# An antibody Fv against holo-[acyl-carrier-protein] synthase

The binder covers a largely helical surface of bacterial holo-[acyl-carrier-protein] synthase, where aromatic and aliphatic side chains lie among charged ones. Every structure here is computed, and changes in binding reflect a model's assessment of each interface rather than measurement.

Target sequence: MEIGTDIIEISRIDYLRGKYPKFCSRIFTSREIAYCEQKKYPSQHYAARFAAKESILKALGKEDIGSIPFKDLEIINGPSGKPEVYFYGKARALIQKKGIKEIKVSLSHSKNYAIAIAQIW

Starting Fv: VH: EVQLVESGGGLVQPGGSLRLSCAASGFYFRVTTTHWVRQAPGKGLEWLGEIFTLFLFEDYADSVKGRFTISADTSKNTAYLQMNSLRAEDTAVYYCARISLHSPPFGIDYWGQGTLVTVSS VL: DIQMTQSPSSLSASVGDRVTITCRASQDTKNSVAWYQQKPGKAPKLLIYSTGHPASGVPSRFSGSGSGTDFTLTISSLQPEDFATYYCQQGSSKEDTFGQGTKVEIK

Folding the sequences together gives this model.
């Protein structure tokens, strides 16, 4: 089975983002940061993308995720608003090594929580 | 099962140093925040500091900043509290604890049993 | 920083009583308040997270409520094993994030 899911409390992401200056730059690409910072409530969008990256890493398998930087995964909304996943560096190498053909993610949030699901073929 | 085990407590003279260890097992240590909390005899809980294990980001309570250092060795699933320039008021039971960012509950999920530090001549 | 002020500091109650403990935050906690139970010589145990969500294995007699700056832990029918000290904590792990504790004693 190649499904990963993650749930995270938005206030925890907001705390880490405010407390540690390098938190966002270590996890998110500049495109992701630009997208999130344009939103009225950036932390829920950061939290959803963090959960998406964790979901993808969980779906890739426990043995393979230890050295993959979060920035090697990029979640960008296409024109329709659907999230698309891009891979760089070590994540791209792992995708190619495993022969993975397709990865899809779905993101959602409420007032207090963000969730994500990743499915890998 | 999830376990946090503190060690390294004992009797130390004022001005001395002591290093506490917090060995973790039975959970994914990579993406958690590990906390140190102490409780002086007959007193309440006092937060001392934290380490975010993904990037080894650390922060401290003002009361111990400059004297205490938190670190982690992810290869050993172990966090450390280095205590320097110890004072009588540092006498307490020291707990390590974990806040989960990934799954419910989103509070301090697990506490060690504590290790006693006594600072006395 | 967010300070948490608990009341009362102690109370005496009988088995079967309804017990209410309150916690006031100095600033909006965004509903990230947790409650802990601690028995003598033991580590604290998480009871309630995110204001009103019981932790795994916590009896249904424990409930949390509140919003903004005012939060309450309620024990609907006190049991012998519930005599302990209770602490609130706001979700941000910053200086002095715990309340000072409320000791619940047998009458």
């Amino acid at each position: 089975m190649e499904i990963g899911t993650d749930i995270i409390e938005i206030s925890r992401i907001d705390y880490l983002r405010g407390k540690y200056p390098k938190f966002c730059s270590r996890i998110f690409t500049s495109r992701e940061i630009a997208y999130c910072e344009q939103k009225k409530y950036p932390s829920q969008h950061y939290a959803a993308r963090f959960a998406a990256k964790e979901s993808i890493l969980k779906a890739l398998g426990k043995e393979d995720i230890g050295s993959i930087p979060f920035k090697d995964l990029e979640i960008i909304n296409g024109p329709s608003g659907k999230p698309e996943v891009y891979f760089y560096g070590k994540a791209r190498a792992l995708i190619q090594k495993k022969g993975i053909k397709e990865i899809k993610v779905s993101l959602s949030h409420s007032k207090n929580y963000a969730i994500a699901i990743a499915q890998i073929w | 099962e999830v376990q946090l085990v503190e060690s390294g407590g004992g009797l130390v003279q004022p001005g001395g140093s002591l290093r506490l260890s917090c060995a973790a097992s039975g959970f994914y240590f990579r993406v958690t925040t590990t906390h140190w909390v102490r409780q002086a005899p007959g007193k309440g809980l006092e937060w001392l500091g934290e380490i975010f294990t993904l990037f080894l980001f650390e922060d401290y309570a003002d009361s111990v900043k400059g004297r205490f250092t938190i670190s982690a060795d992810t290869s050993k699933n172990t966090a450390y509290l280095q205590m320097n320039s110890l004072r009588a008021e540092d006498t307490a039971v020291y707990y390590c604890a974990r806040i989960s960012l990934h799954s419910p509950p989103f509070g301090i999920d697990y506490w060690g049993q504590g290790t006693l530090v006594t600072v006395s001549s | 920083d967010i300070q948490m002020t608990q009341s009362p500091s102690s109370l005496s109650a009988s088995v079967g009583d309804r017990v209410t403990i309150t916690c006031r935050a100095s600033q909006d906690t965004k509903n990230s308040v947790a409650w802990y139970q601690q028995k003598p010589g033991k580590a604290p145990k998480l009871l309630i997270y995110s204001t009103g969500h019981p932790a795994s294995g916590v009896p249904s007699r424990f409930s949390g409520s509140g919003s903004g700056t005012d939060f309450t832990l309620t024990i609907s029918s006190l049991q012998p094993e519930d005599f302990a000290t209770y602490y609130c904590q706001q979700g941000s792990s910053k200086e002095d994030t715990f309340g000072q504790g409320t000791k619940v004693e047998i009458k």

Numbering is sequential along each chain. Binder residues are labelled heavy or light, and unlabelled residues belong to the target. Each mutant is compared with the parent, the best design so far.

## Heavy F55Y and light Y49E

This mutant is predicted to bind much worse. In the parent, heavy Phe55 of CDR-H2 rests against Arg26 and Ile27, while light Tyr49, in the framework, has no stable contact. The mutant cannot be placed reliably, so neither the added hydroxyl nor the new charge can be singled out.

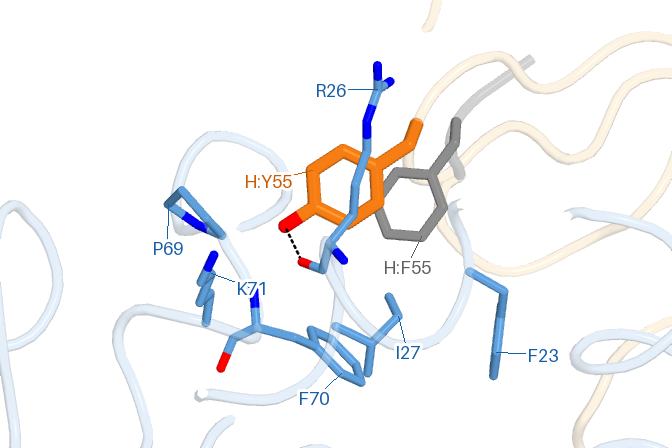
Heavy F55Y near Phe23, Arg26 and Ile27, with the old side chain gray, the new one orange and target residues blue. Only one of the repeated predictions is pictured each time, with dashes for its possible hydrogen bonds; the text counts only contacts that most of the models share.

## Light T29I and light G91K

These swaps are expected to enhance affinity, and both are carried forward. Light position 29 in CDR-L1 makes no lasting contact with either side chain. In CDR-L3, light Gly91 hydrogen-bonds to Arg12 through the backbone, whereas lysine only grazes Arg12 and Tyr15. Polar links to Ser11 and Asp14 also disappear, leaving the gain unexplained by contacts.

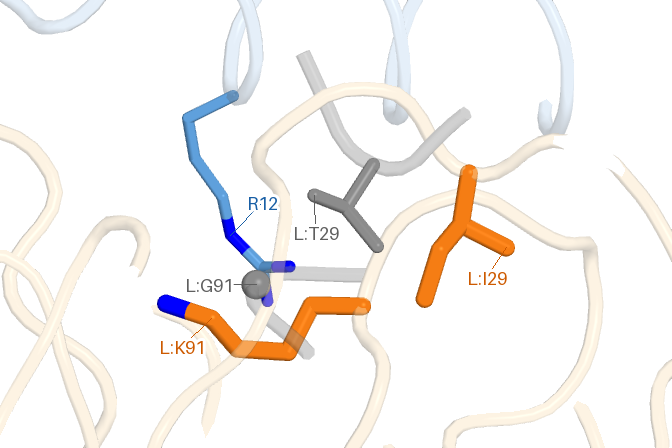
Light G91K and T29I, shown with Arg12.

## Heavy I99R and light Y49H

The pair is expected to hurt. Heavy Ile99 in CDR-H3 lies against Arg12; arginine keeps that contact but brings like charges together, which may be the cost. Light His49 also loses the tyrosine's faint touch on Tyr113.

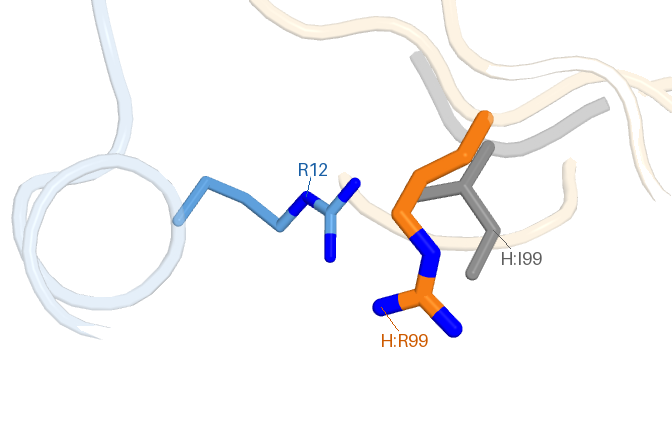
Heavy I99R beside Arg12.

## Heavy D59Y and heavy I99G

The mutant is a far poorer predicted binder, with no dependable pose. Tyrosine cannot reproduce the salt bridge from heavy Asp59 in CDR-H2 to Lys19, and glycine removes the side chain that meets Arg12. Either loss could matter.

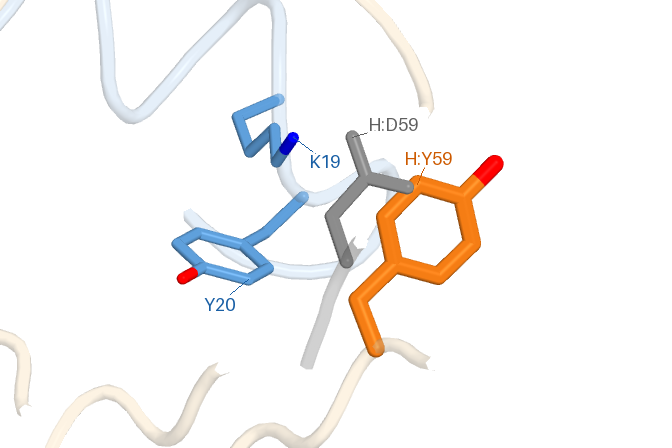
Heavy D59Y near Lys19 and Tyr20.

## Heavy R30T and light Y49R

Together these are expected to reduce affinity sharply. The parent's heavy Arg30 in CDR-H1 only brushes Ile68 and Phe70, as light Tyr49 does Tyr113. Such marginal contacts do little to explain why the mutant's placement becomes uncertain.

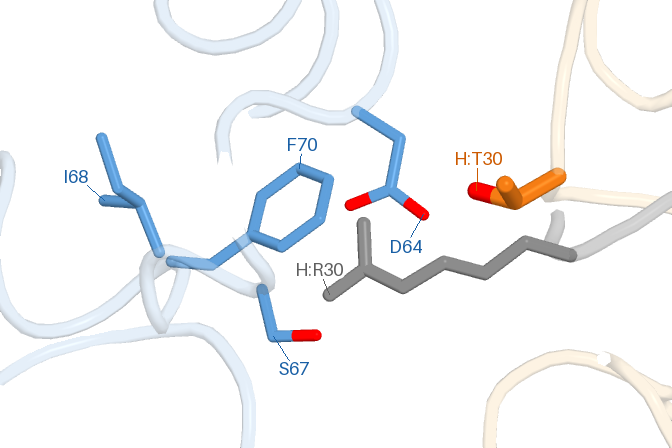
Heavy R30T near Ile68 and Phe70, with the mutant laid onto the parent's pose.

## Heavy F57I and heavy S103T

This combination is predicted to bind far worse and yields no reliable complex. Heavy Phe57 in CDR-H2 lies across Tyr20, Lys22 and Phe23, while heavy Ser103 in CDR-H3 just reaches Ile7. Both replacements branch close to the backbone and may fit poorly.

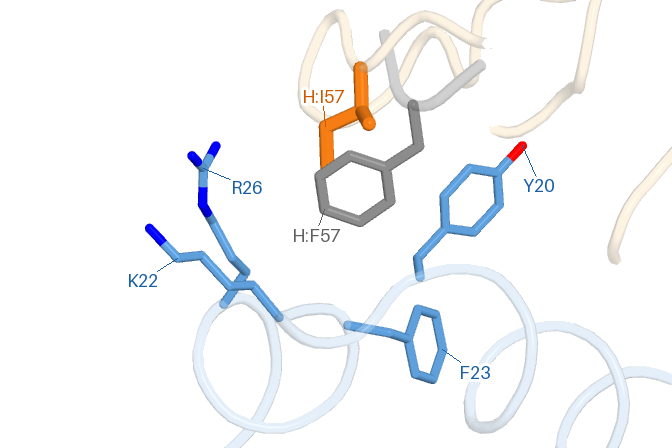
Heavy F57I near Tyr20, Lys22, Phe23 and Arg26.

## Heavy D59E and heavy I99V

These conservative swaps are expected to hurt. Heavy Glu59 still touches Lys19 but lacks the aspartate's salt bridge, and the shorter heavy Val99 loses hold of Arg12. Light Asp96 now pairs with Lys19 and heavy Phe106 meets Arg12, apparently without making up the difference.

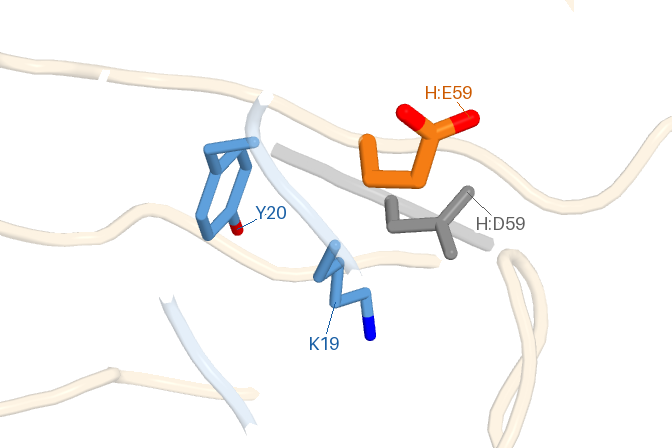
Heavy D59E beside Lys19 and Tyr20.

## Heavy Y28N and heavy F57E

Binding is predicted to be much worse. The swaps remove the ring of heavy Tyr28 in CDR-H1, which skims Glu54, and that of heavy Phe57, which covers Tyr20, Lys22 and Phe23. Without a trustworthy pose, their effects cannot be separated.

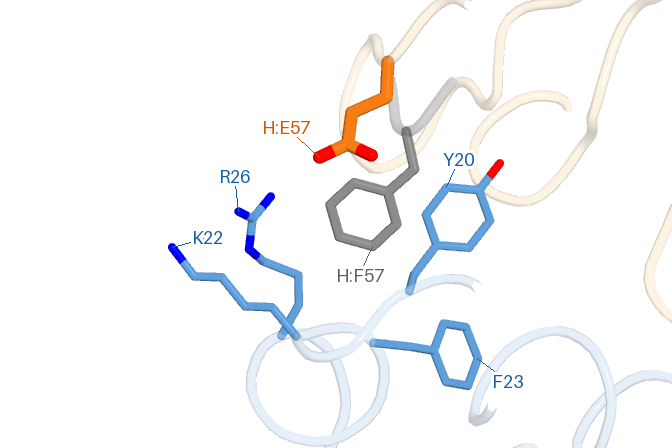
Heavy F57E near Tyr20, Lys22, Phe23 and Arg26.

## Heavy F55W and heavy I99S

The result is a much poorer predicted binder that cannot be positioned with confidence. Tryptophan may crowd the site that heavy Phe55 occupies against Arg26 and Ile27, while serine offers Arg12 less surface than heavy Ile99 does.

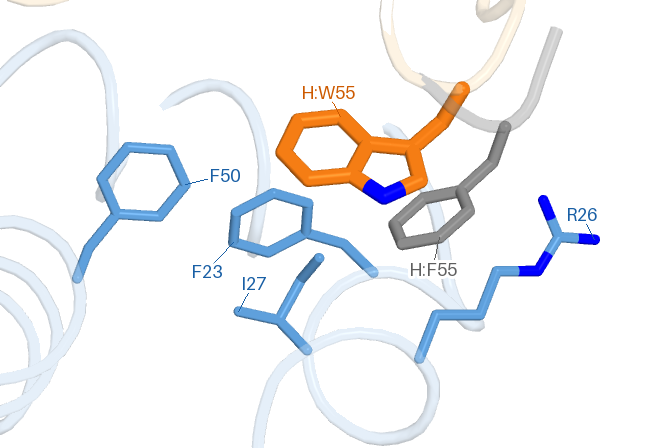
Heavy F55W near Phe23, Arg26, Ile27 and Phe50.

## Heavy L54W and heavy F57I

These CDR-H2 swaps are expected to hurt badly, and no convincing pose emerges. Heavy Leu54 sits against Phe70, where tryptophan may be too bulky. Heavy Phe57 also gives up its ring contact with Tyr20, Lys22 and Phe23, so the cause is ambiguous.

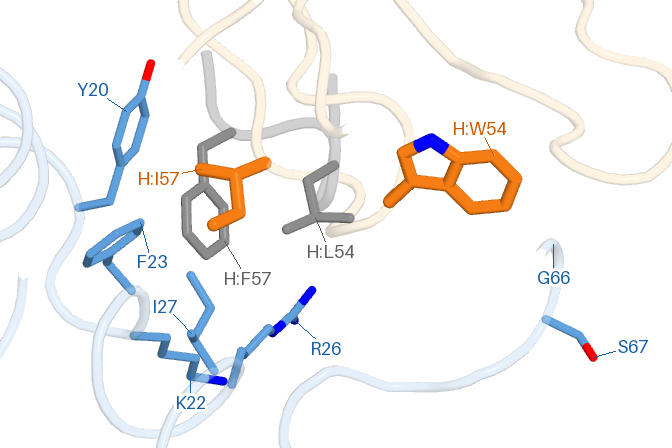
Heavy F57I and L54W, shown with Tyr20, Phe23, Arg26 and Ile27.

## Heavy F55I and heavy P105G

This mutant is predicted to bind better and becomes the parent. The pose shifts: heavy Ile55 keeps the phenylalanine's contacts with Arg26 and Ile27, adds Tyr20 and Phe23, and makes a backbone hydrogen bond to Arg26. In CDR-H3, heavy Gly105 forms a backbone hydrogen bond to Arg12, where proline had no stable contact.

Heavy Leu54 also reaches Phe50, although heavy Glu50 loses its bond to Tyr15. A compact hydrophobe and a more flexible loop may both improve the fit.

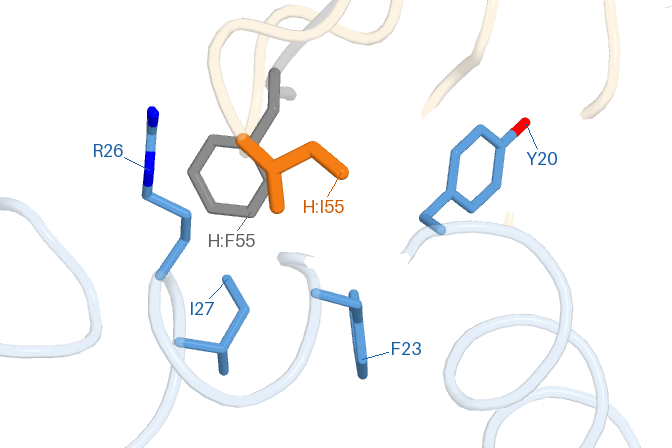
Heavy F55I among Tyr20, Phe23, Arg26 and Ile27.

## Heavy T33W and heavy F57E

The pair is expected to enhance affinity greatly, and both swaps are kept. Heavy Thr33 in CDR-H1 scarcely reaches Tyr20, but tryptophan lies against Tyr15 and Leu16 and hydrogen-bonds to Tyr20, which heavy Glu50 releases. Heavy Glu57 retains the phenylalanine's contact with Tyr20 and adds a salt bridge to Arg26. Elsewhere, heavy Tyr28 bonds to Glu54 and heavy Asp59 pairs with Lys19.

Heavy F57E fared badly alongside heavy Y28N, so its value may depend on the accompanying swap or the shifted pose.

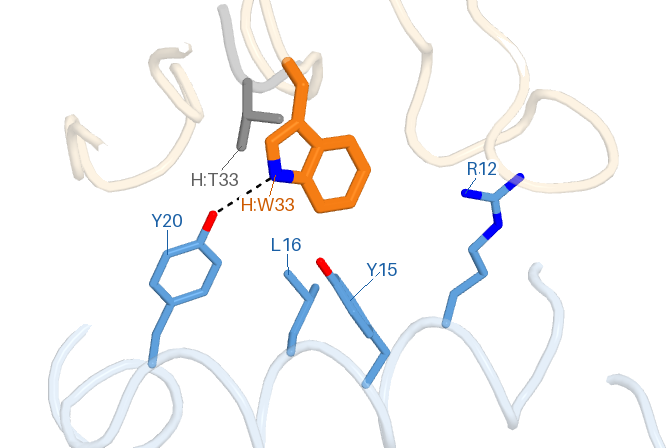
Heavy T33W beside Arg12, Tyr15, Leu16 and Tyr20.

## Heavy I55D and heavy G105V

This mutant is a far poorer predicted binder. Heavy Asp55 gains a salt bridge to Arg26 but abandons the isoleucine's contacts with Tyr20, Phe23 and Ile27. Heavy Val105 preserves the glycine's backbone bond to Arg12, while heavy Trp33 and heavy Phe52 lose hydrophobic contacts. The charge pair probably cannot replace that packing, though valine may contribute to the loss.

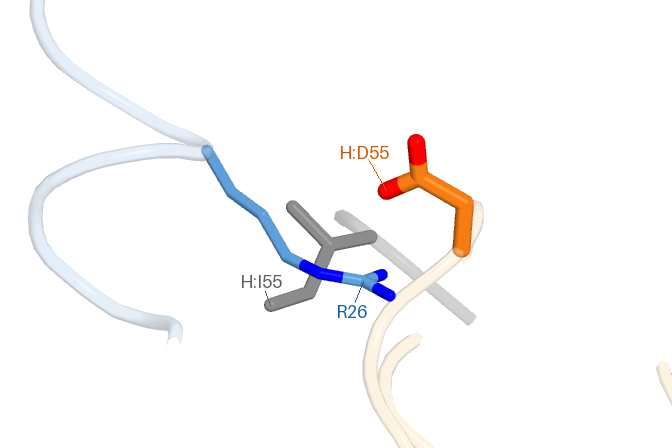
Heavy I55D beside Arg26, with the parent laid onto the mutant's pose.

## Heavy H102Y and heavy F106W

These CDR-H3 swaps are expected to help and are carried forward. Heavy Tyr102 keeps the histidine's hydrogen bond to Asp6 and also lies against Asp6 and Ile8 on the target's strand. Heavy Trp106 meets Arg12 and Tyr15, as phenylalanine did. The larger rings may cover more surface, and light Lys91 no longer sits close to the like charge of Lys19.

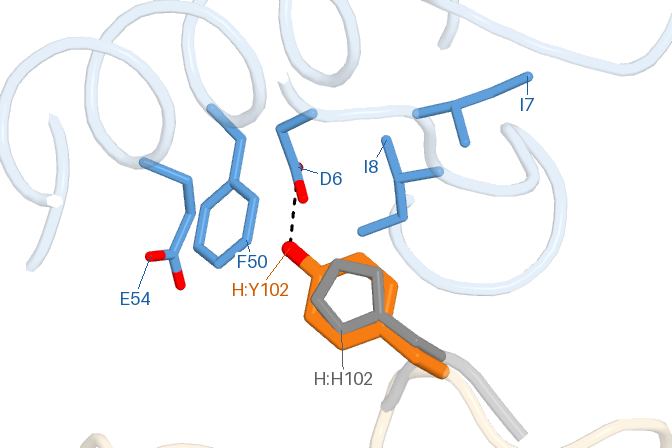
Heavy H102Y near Asp6, Ile7, Ile8, Phe50 and Glu54.

## Heavy V31I and heavy F52V

The mutant is predicted to bind much worse. Heavy Ile31 in CDR-H1 grazes Glu54 as valine did, and heavy Val52 in CDR-H2 still touches Leu16 and Tyr20. However, heavy Tyr28 loses Glu54, and heavy Trp33 loses its hydrogen bond to Tyr20. Either swap may disturb these neighbours.

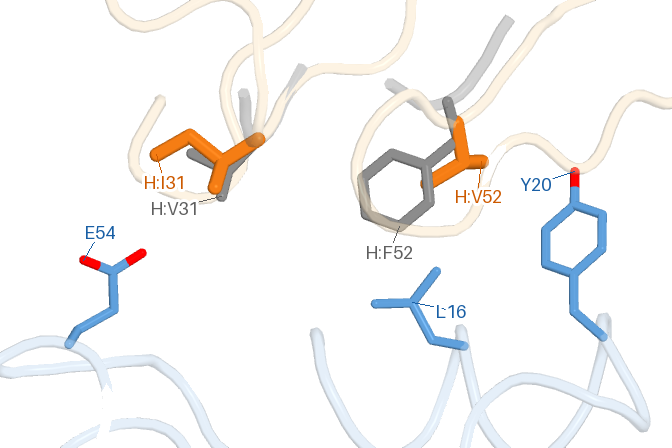
Heavy F52V and V31I, shown with Leu16, Tyr20 and Glu54.

## What the target wants from a binder

The best design carries light T29I and G91K with heavy T33W, F55I, F57E, H102Y, P105G and F106W. It is predicted to bind far better than the starting Fv, with a confidently modelled interface.

Final Fv: VH: EVQLVESGGGLVQPGGSLRLSCAASGFYFRVTWTHWVRQAPGKGLEWLGEIFTLILEEDYADSVKGRFTISADTSKNTAYLQMNSLRAEDTAVYYCARISLYSPGWGIDYWGQGTLVTVSS VL: DIQMTQSPSSLSASVGDRVTITCRASQDIKNSVAWYQQKPGKAPKLLIYSTGHPASGVPSRFSGSGSGTDFTLTISSLQPEDFATYYCQQKSSKEDTFGQGTKVEIK

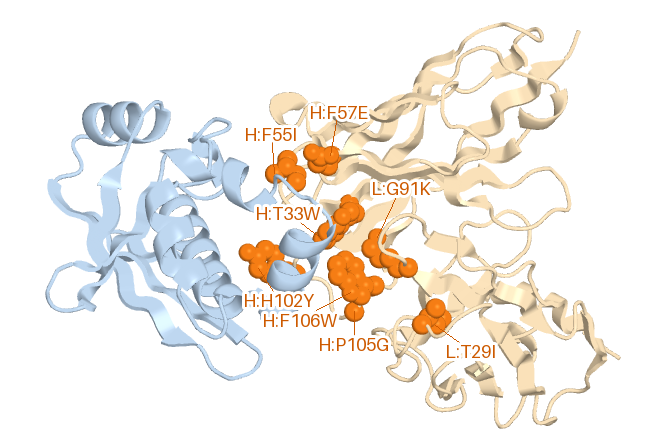
The final complex, with the target pale blue, the binder pale orange and side chains that differ from the start as orange spheres.

The predictions favor hydrophobic cover for the target's helices: heavy Trp33 and heavy Phe52 around Tyr15, Leu16 and Tyr20, and compact heavy Leu54 and heavy Ile55 against Phe23, Ile27, Phe50 and Phe70. Acidic residues suit the neighbouring positive charges, with heavy Glu57 at Arg26 and heavy Glu50 and heavy Asp59 at Lys19. Tyrosines at heavy 28 and 102 combine packing with hydrogen bonds to Glu54 and Asp6. Arg12 takes backbone hydrogen bonds from CDR-H3, including heavy Gly105, and packing from heavy Leu101 and heavy Trp106.

They disfavor mutants with positive charge beside Arg12, larger rings at heavy 54 or 55, an acid at heavy 55, smaller side chains at heavy 52 or 99, or a replacement for heavy Asp59. Because every swap comes paired with another, these individual preferences remain inferences.